Designing a minibinder against an HTH HARE-type domain protein

The target is an HTH HARE-type domain-containing protein from Bacteroidota.

Target sequence: MKLNIPEKYADLYLKALSERKRMLQDKIAEFQREIEDIENHMSALTSIPIFHDNLPTSKSKYQNNSYQEEWPWSRKITYYQELNKQIMTSAEVVDFILSKEPDLDKNKVRSSISAALSNKHRSGDYIKFVDPVTNTAYYGPPEWFINKEQPHLTYVPNDLKKRLVGR

Starting binder sequence: FSFEELAREFKALLGDSRELMPREVRRTSAELERIEREYNAARARGDSEGAREQWAKALDLFIHFMEALILAMQ

Predicted structure:
């Protein structure tokens, strides 16, 4: 086994990280320009009399980032996605929801979450990755994947990560 | 710093890492080949945005392989 393989490629790694950072900064600037354009269009509409009393206000009850029991299943899944920031199994989502709403019927939650995850996969909102060792299905948004067979390791649980890297 | 330079050095890295992480190297090599094909195709048709997308994918693949390599050496 060769020692210090990462050390041999350290300069290239820094260059790749720097170039990717620059590309992301460019994308952020592009999105900021798009947001500004939308804001300009909104401003133009508020100068039209028929919109004066219908203008959205800052009190639109944006989420306070706490779990809400009245959310649809899809929204609860998205909430867990952003809290956990790792590809997730149906069982993990079910356990999370039951930890927040222990009075719910476990079988109903299981079936509802299974259906919602399947719908997100069919719609293309999620990629489904099946661990070939355990046959466990993991779900996440496409942004968390290099391709349909390779999740980005940043979004992979540690024990699965070691199996994906090793061997 | 170019796609061609990254691809050359990445292939050298994959060769150096084959005994340590044979499955990861195989999967990453296959994906790099796919990215190279799409990059070359975009260049050939004058699609500079498509080529840039493949360049970003190659950078991401390399960065994630380096993270995997560091983890495997723990």
């Amino acid at each position: 086994m060769k020692l210090n393989i990462p050390e041999k490629y350290a300069d290239l790694y820094l260059k790749a990280l720097s170039e990717r950072k620059r590309m992301l900064q460019d994308k952020i600037a592009e999105f900021q320009r798009e947001i500004e354009d939308i804001e300009n269009h909104m401003s133009a509409l508020t100068s039209i009399p028929i919109f004066h009393d219908n203008l959205p206000t800052s009190k639109s009850k944006y989420q306070n980032n706490s779990y809400q029991e009245e959310w649809p299943w899809s929204r609860k899944i998205t909430y867990y996605q952003e809290l956990n920031k790792q590809i997730m199994t149906s069982a993990e989502v079910v356990d999370f929801i039951l930890s927040k709403e222990p009075d719910l019927d476990k079988n109903k939650v299981r079936s509802s979450i299974s259906a919602a995850l399947s719908n997100k996969h069919r719609s293309g909102d999620y990629i489904k990755f099946v661990d070939p060792v355990t046959n466990t299905a993991y779900y996440g948004p496409p942004e968390w994947f290099i391709n349909k067979e390779q999740p980005h390791l940043t979004y992979v649980p540690n024990d699965l990560k070691k199996r994906l890297v090793g061997r | 710093f170019s796609f061609e330079e990254l691809a050359r050095e990445f292939k050298a890295l994959l060769g150096d890492s084959r005994e340590l992480m044979p499955r990861e190297v195989r999967r990453t090599s296959a994906e790099l080949e796919r990215i190279e094909r799409e990059y070359n195709a975009a260049r050939a048709r004058g699609d500079s945005e498509g080529a840039r997308e493949q360049w970003a994918k190659a950078l991401d693949l390399f960065i994630h392989f380096m993270e995997a390599l560091i983890l495997a050496m723990q």

All structures and binding effects described here are computer predictions, not measurements.

Trial 1 mutates the starting binder with E9S, E31Q, D60R and L61K, and the design ranks worse. Binder D60, on helix 3, forms a salt bridge with target R20, whereas arginine puts two positive charges side by side. The binder also gives up the hydrogen bond from E31 to target N147 and the packing of E31 and L61 against target I146. Repulsion is a plausible cause, but it cannot be separated from these losses. The starting binder remains the working design.

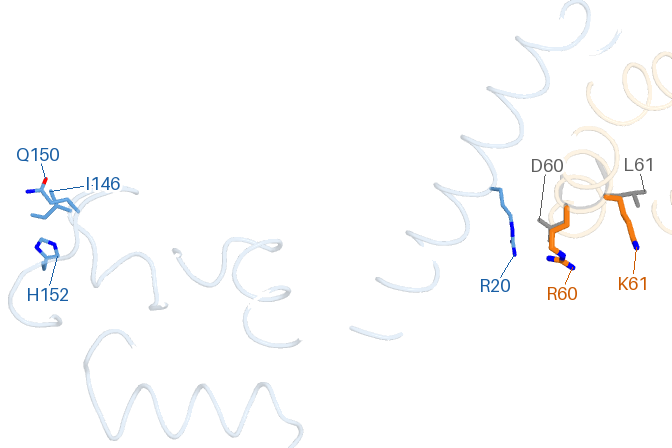
D60R and L61K, with old side chains in gray, new ones in orange, and target R20, I146, Q150 and H152 in blue. Only one of the repeated predictions is pictured each time, with dashes for its possible hydrogen bonds; the text goes by what most predictions agree on, which may be fewer bonds.

Trial 2 combines E5A, M21L, R23K and R27E. Predicted affinity stays about level. These binder positions at most graze the target, before or after mutation, which may explain why even a charge reversal at position 27 is tolerated. None is kept.

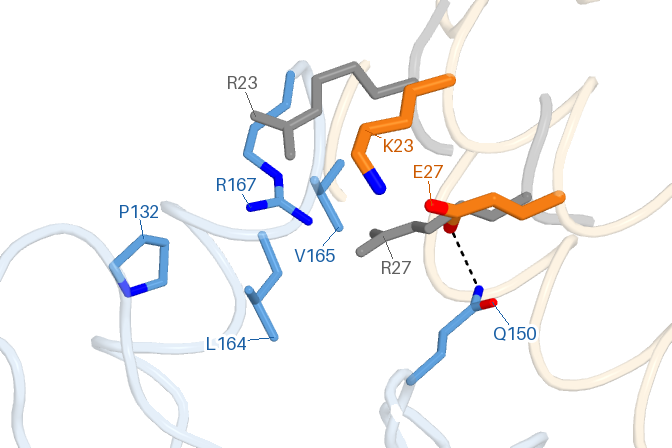
R27E and R23K near target Q150, L164, V165 and R167.

With A12Q, R27E and H64S, trial 3 ranks about the same. Binder H64, on helix 3, rests against target H152 and hydrogen-bonds to it, and the smaller serine keeps neither contact. Meanwhile a salt bridge appears between binder R52 and target D26. Either the histidine contributes little or its loss is offset. The working design is unchanged.

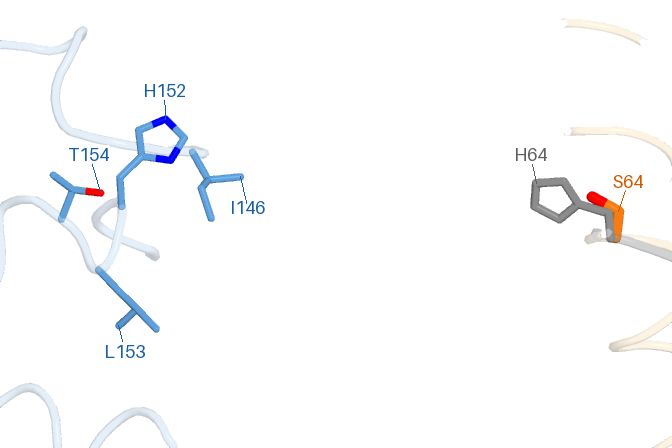
H64S beside target I146, H152, L153 and T154.

Trial 4 introduces L13E, L61E and E67V, and ranks far worse. In the working design, binder L13 on helix 1 lies against target Y9, and binder L61 on helix 3 against target I146. Putting carboxylates into these hydrophobic contacts is probably costly, since charged groups prefer water. The variant cannot be placed reliably on the target, however, so its contacts are unknown.

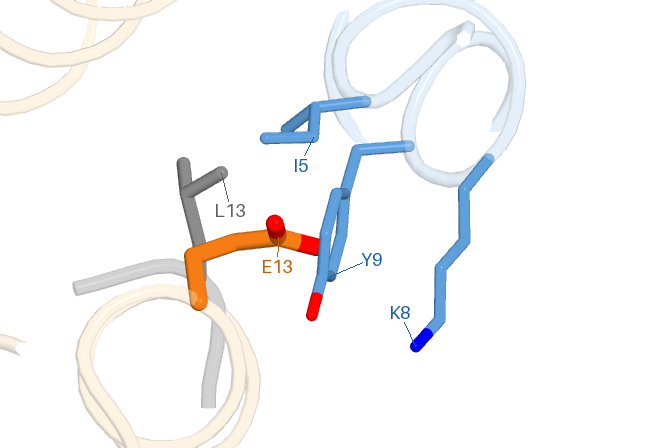
L13E laid onto the earlier design's pose, with target I5, K8 and Y9.

Trial 5 makes E9F, S17F, P22Y and E31T. Predicted affinity falls sharply. Binder E9 originally touches target L12, and binder E31 engages target I146 and N147, while the other two positions make little or no contact. Three new aromatic rings might crowd the interface, but no dependable arrangement of the complex emerges to test that idea.

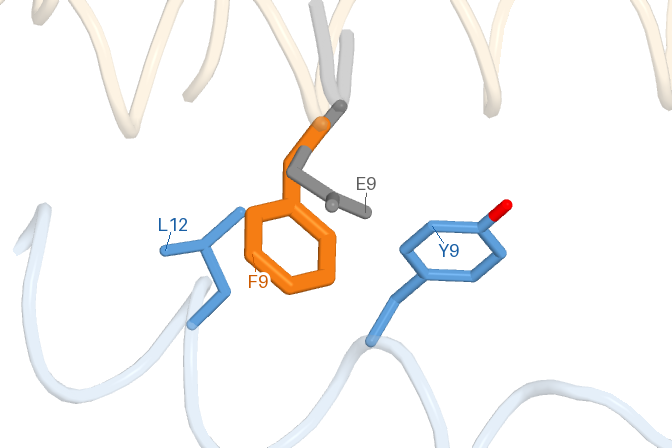
E9F with target Y9 and L12.

In trial 6, E24R, I63L and E67K give a design that ranks worse. At binder position 63, leucine meets the same target residues as isoleucine: Y13, A16, L17 and R20. Nearby, though, binder D60 loses its salt bridge to target R20, and both charge reversals remove faint contacts. Altered branching could disturb the fit, or the added positive charge could be unwelcome near the target's lysines and arginines.

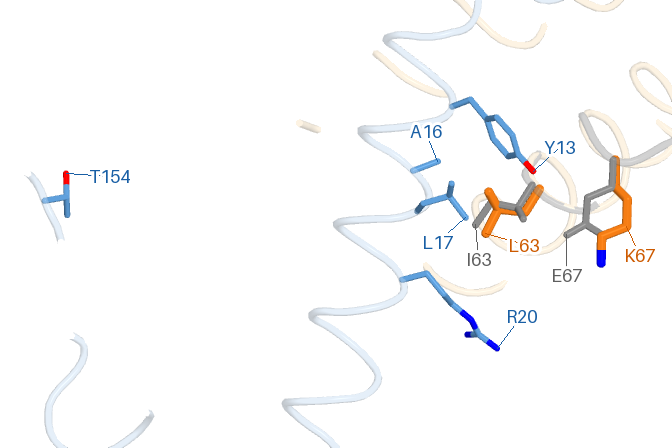
I63L and E67K with target Y13, A16, L17, R20 and T154.

Trial 7 tests F1E, A12S, L13F and R27K, and predicted affinity falls a long way. Binder F1, at the chain's start, covers target L12, K15 and A16, a largely nonpolar patch that should suit a ring better than a carboxylate. Phenylalanine at binder position 13 may also be too bulky beside target Y9. Both readings are tentative, because the variant's placement is too uncertain to show contacts.

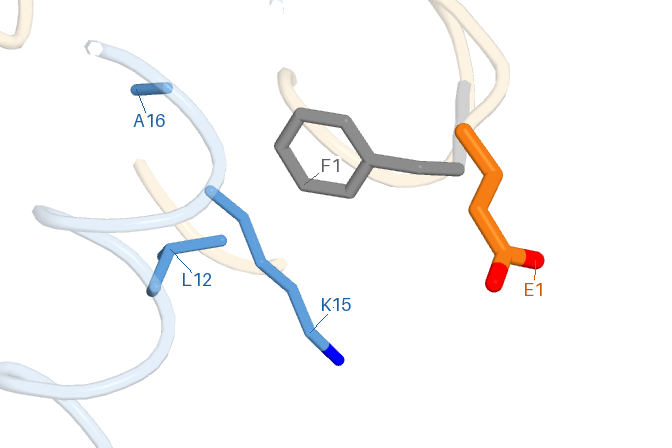
F1E next to target L12, K15 and A16.

Trial 8, carrying F1M, D16Q and E31K, ranks worse. Methionine preserves the contacts of binder F1. Glutamine at position 16 still hydrogen-bonds to target Y9 but, being neutral, cannot keep the aspartate's salt bridge to target K8, which pairs with binder E9 instead. Lysine at position 31 lets go of target I146 and N147, and the whole binder shifts. The two replaced acids may help hold it in position.

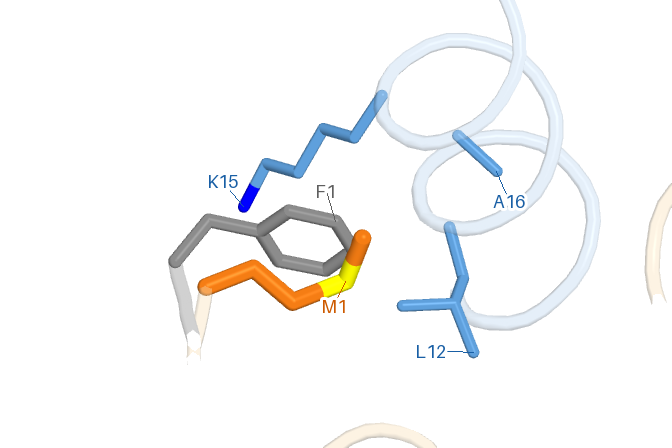
F1M next to target L12, K15 and A16.

Trial 9 brings E9G, R23E and M73S. Predicted affinity rises, and this becomes the working design. The mutated sites offer no clear explanation: binder position 9 largely withdraws from target L12, position 73 does the same from target P6, and position 23 has no lasting contact either way. Elsewhere, binder D16 settles against target Y9 and binder R27 against target Q150, so the smaller side chains perhaps allow better seating.

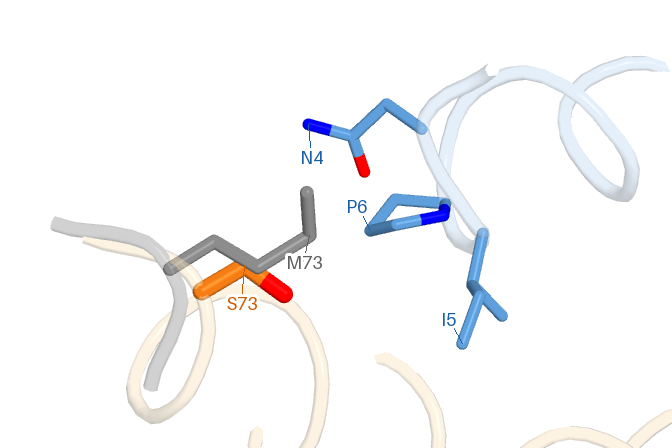
M73S near target N4, I5 and P6.

Trial 10 applies L13Y, M21F, L59I and I70M to the new working design, and ranks worse. Tyrosine at binder position 13 touches target P6 and Y9 but loses the backbone hydrogen bond to the latter. Binder position 21 moves from target V165 to R167, position 70 trades target P6 for L3, N4 and I5, and position 59 keeps its partners. Binder F1 and D60 also lose packing, so the new contacts seem not to repay what is disturbed.

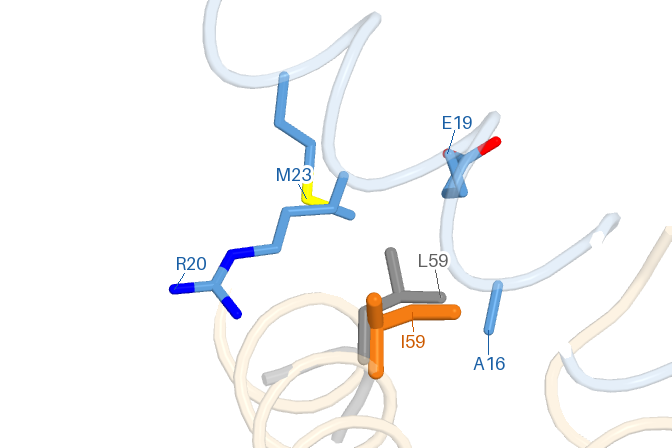
L59I among target A16, E19, R20 and M23.

Under trial 11's mutations, R52I, F62L, L71Y and A72F, predicted affinity falls. All lie on binder helix 3. Isoleucine cannot keep the salt bridge from binder R52 to target D26, and leucine at position 62 retains target L12 and A16 but no longer reaches Y13. The new rings at 71 and 72 meet target K162, V165 and G166. The lost aromatic contact is a reasonable suspect, though it is not isolated.

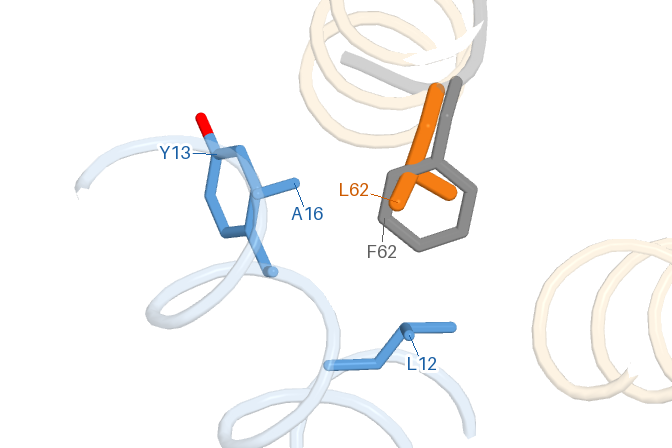
F62L against target L12, Y13 and A16.

Trial 12 is the single mutation A72E, and the ranking hardly moves. Binder A72 only brushes target V165, and glutamate finds no stable partner. Binder R27 and L61 lose their packing against target Q150 and I146, respectively, at little apparent cost. The mutation is not carried forward.

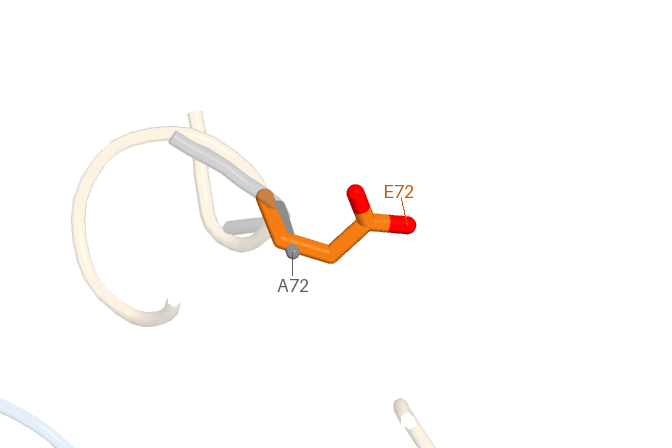
A72E, with the old binder laid onto the new pose and no target residue close enough to draw.

Trial 13 makes E24F, T28S, R52E and H64N, and the result ranks better. Phenylalanine at binder position 24, on helix 2, gains a hydrophobic contact with target L153. Asparagine at 64 leaves target H152 but stays against I146 and L153, and hydrogen-bonds to the backbone of L153. Serine at 28 drops a hydrogen bond to target Q150, while glutamate at 52 exchanges the salt bridge to target D26 for packing against M23. A closer hold on target L153 may outweigh those losses. All four mutations enter the working design.

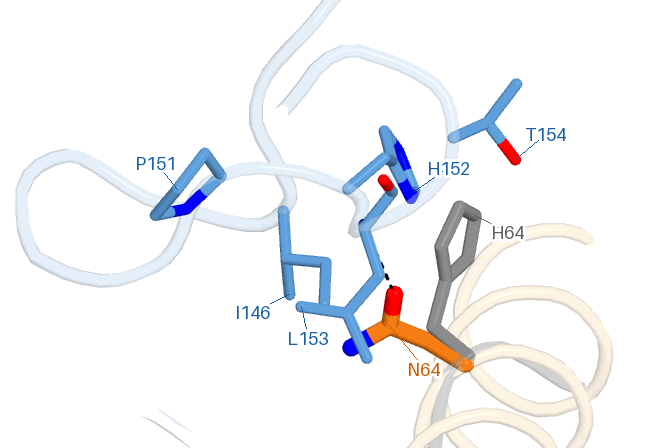
H64N with target I146, P151, H152, L153 and T154.

For trial 14 the mutations are A12K, E31F, A56Q and A72Q, and predicted affinity falls. Phenylalanine at binder position 31 lies along target N147, E149 and Q150, but lacks the glutamate's hydrogen bond to N147 and its contact with I146. Binder W55 also loses a hydrogen bond to target E19. The other three mutations add packing, which suggests that extra contact here does not replace well-placed polar bonds.

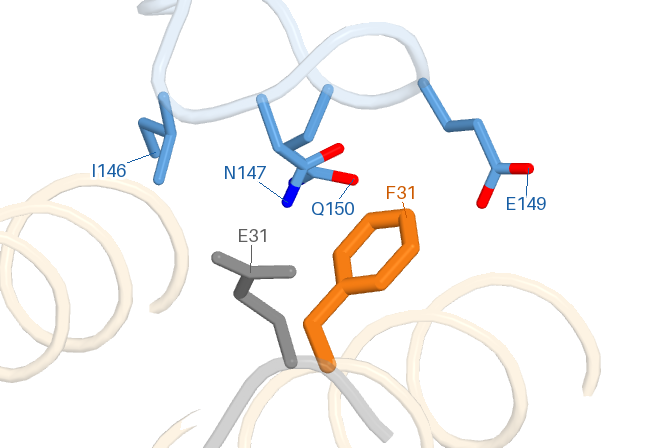
E31F beside target I146, N147, E149 and Q150.

Trial 15 combines L13V, L59D, I63V and A68Y. It ranks far worse. Binder position 13 loses its backbone hydrogen bond to target Y9, and the shorter valine at 63 falls short of target Y13. Aspartate at 59 hydrogen-bonds to the backbone of target R20, but places a charge against A16, where leucine offered a nonpolar surface. Tyrosine at 68 gains contacts around target P151 and L153, apparently too little to offset poorer packing along the target helix.

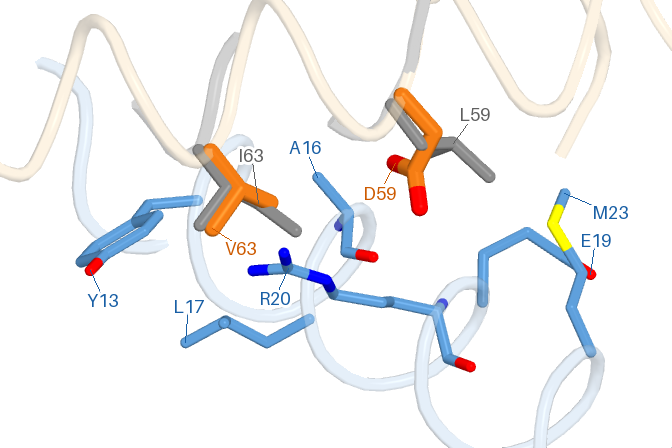
I63V and L59D with target Y13, A16, L17, E19, R20 and M23.

Trial 16 makes R27Q alone, and predicted affinity rises. On binder helix 2, arginine only skims target Q150, and glutamine is just as lightly engaged with target E149 and Q150. The gain belongs to this mutation, which is kept, but the contacts do not explain it.

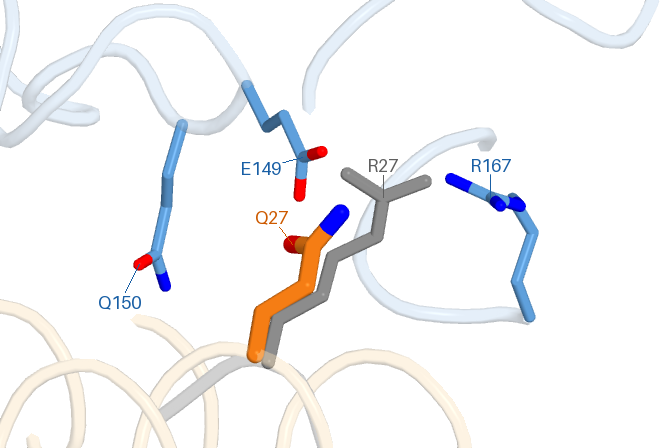
R27Q near target E149, Q150 and R167.

The design from trial 16 is the best overall. It carries E9G, R23E, E24F, R27Q, T28S, R52E, H64N and M73S, ranks far better than the start, and has a confidently predicted interface.

Final binder sequence: FSFEELARGFKALLGDSRELMPEFVRQSSAELERIEREYNAARARGDSEGAEEQWAKALDLFINFMEALILASQ

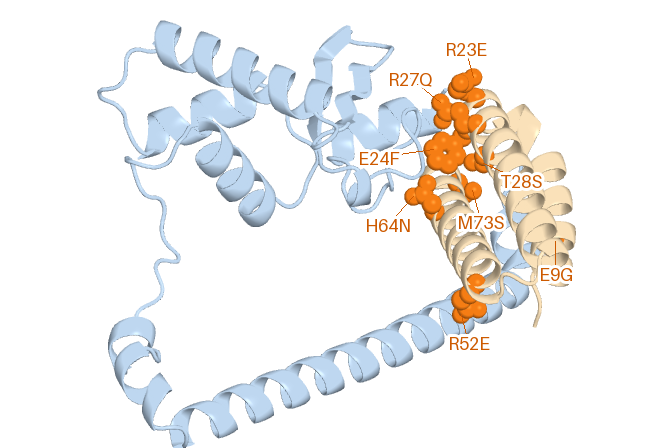
The final complex, with the target in pale blue, the binder in pale orange, and side chains that differ from the start as orange spheres.

Against this target, the predictions favor a hydrophobic face along the helix running from target Y9 to M23. The binder supplies it with aromatic F1, W55 and F62 and aliphatic L6, L13, L59, I63 and M66. Acidic side chains border that face, with binder E5, D16, D60 and E67 pairing with target K15, K8, R20 and K161, respectively. At the target loop from I146 to L153, the favored binder has glutamate at 31 to hydrogen-bond with target N147, phenylalanine at 24 and asparagine at 64 to engage target L153, and glutamine in preference to arginine at 27.

The predictions argue against putting charges into the binder's hydrophobic face, shrinking its F62 or I63, or facing target R20 with a positive residue. Every variant that replaces binder L13 or E31 also ranks worse. These cautions all come from mutations made in groups, so the cost of each one alone remains uncertain.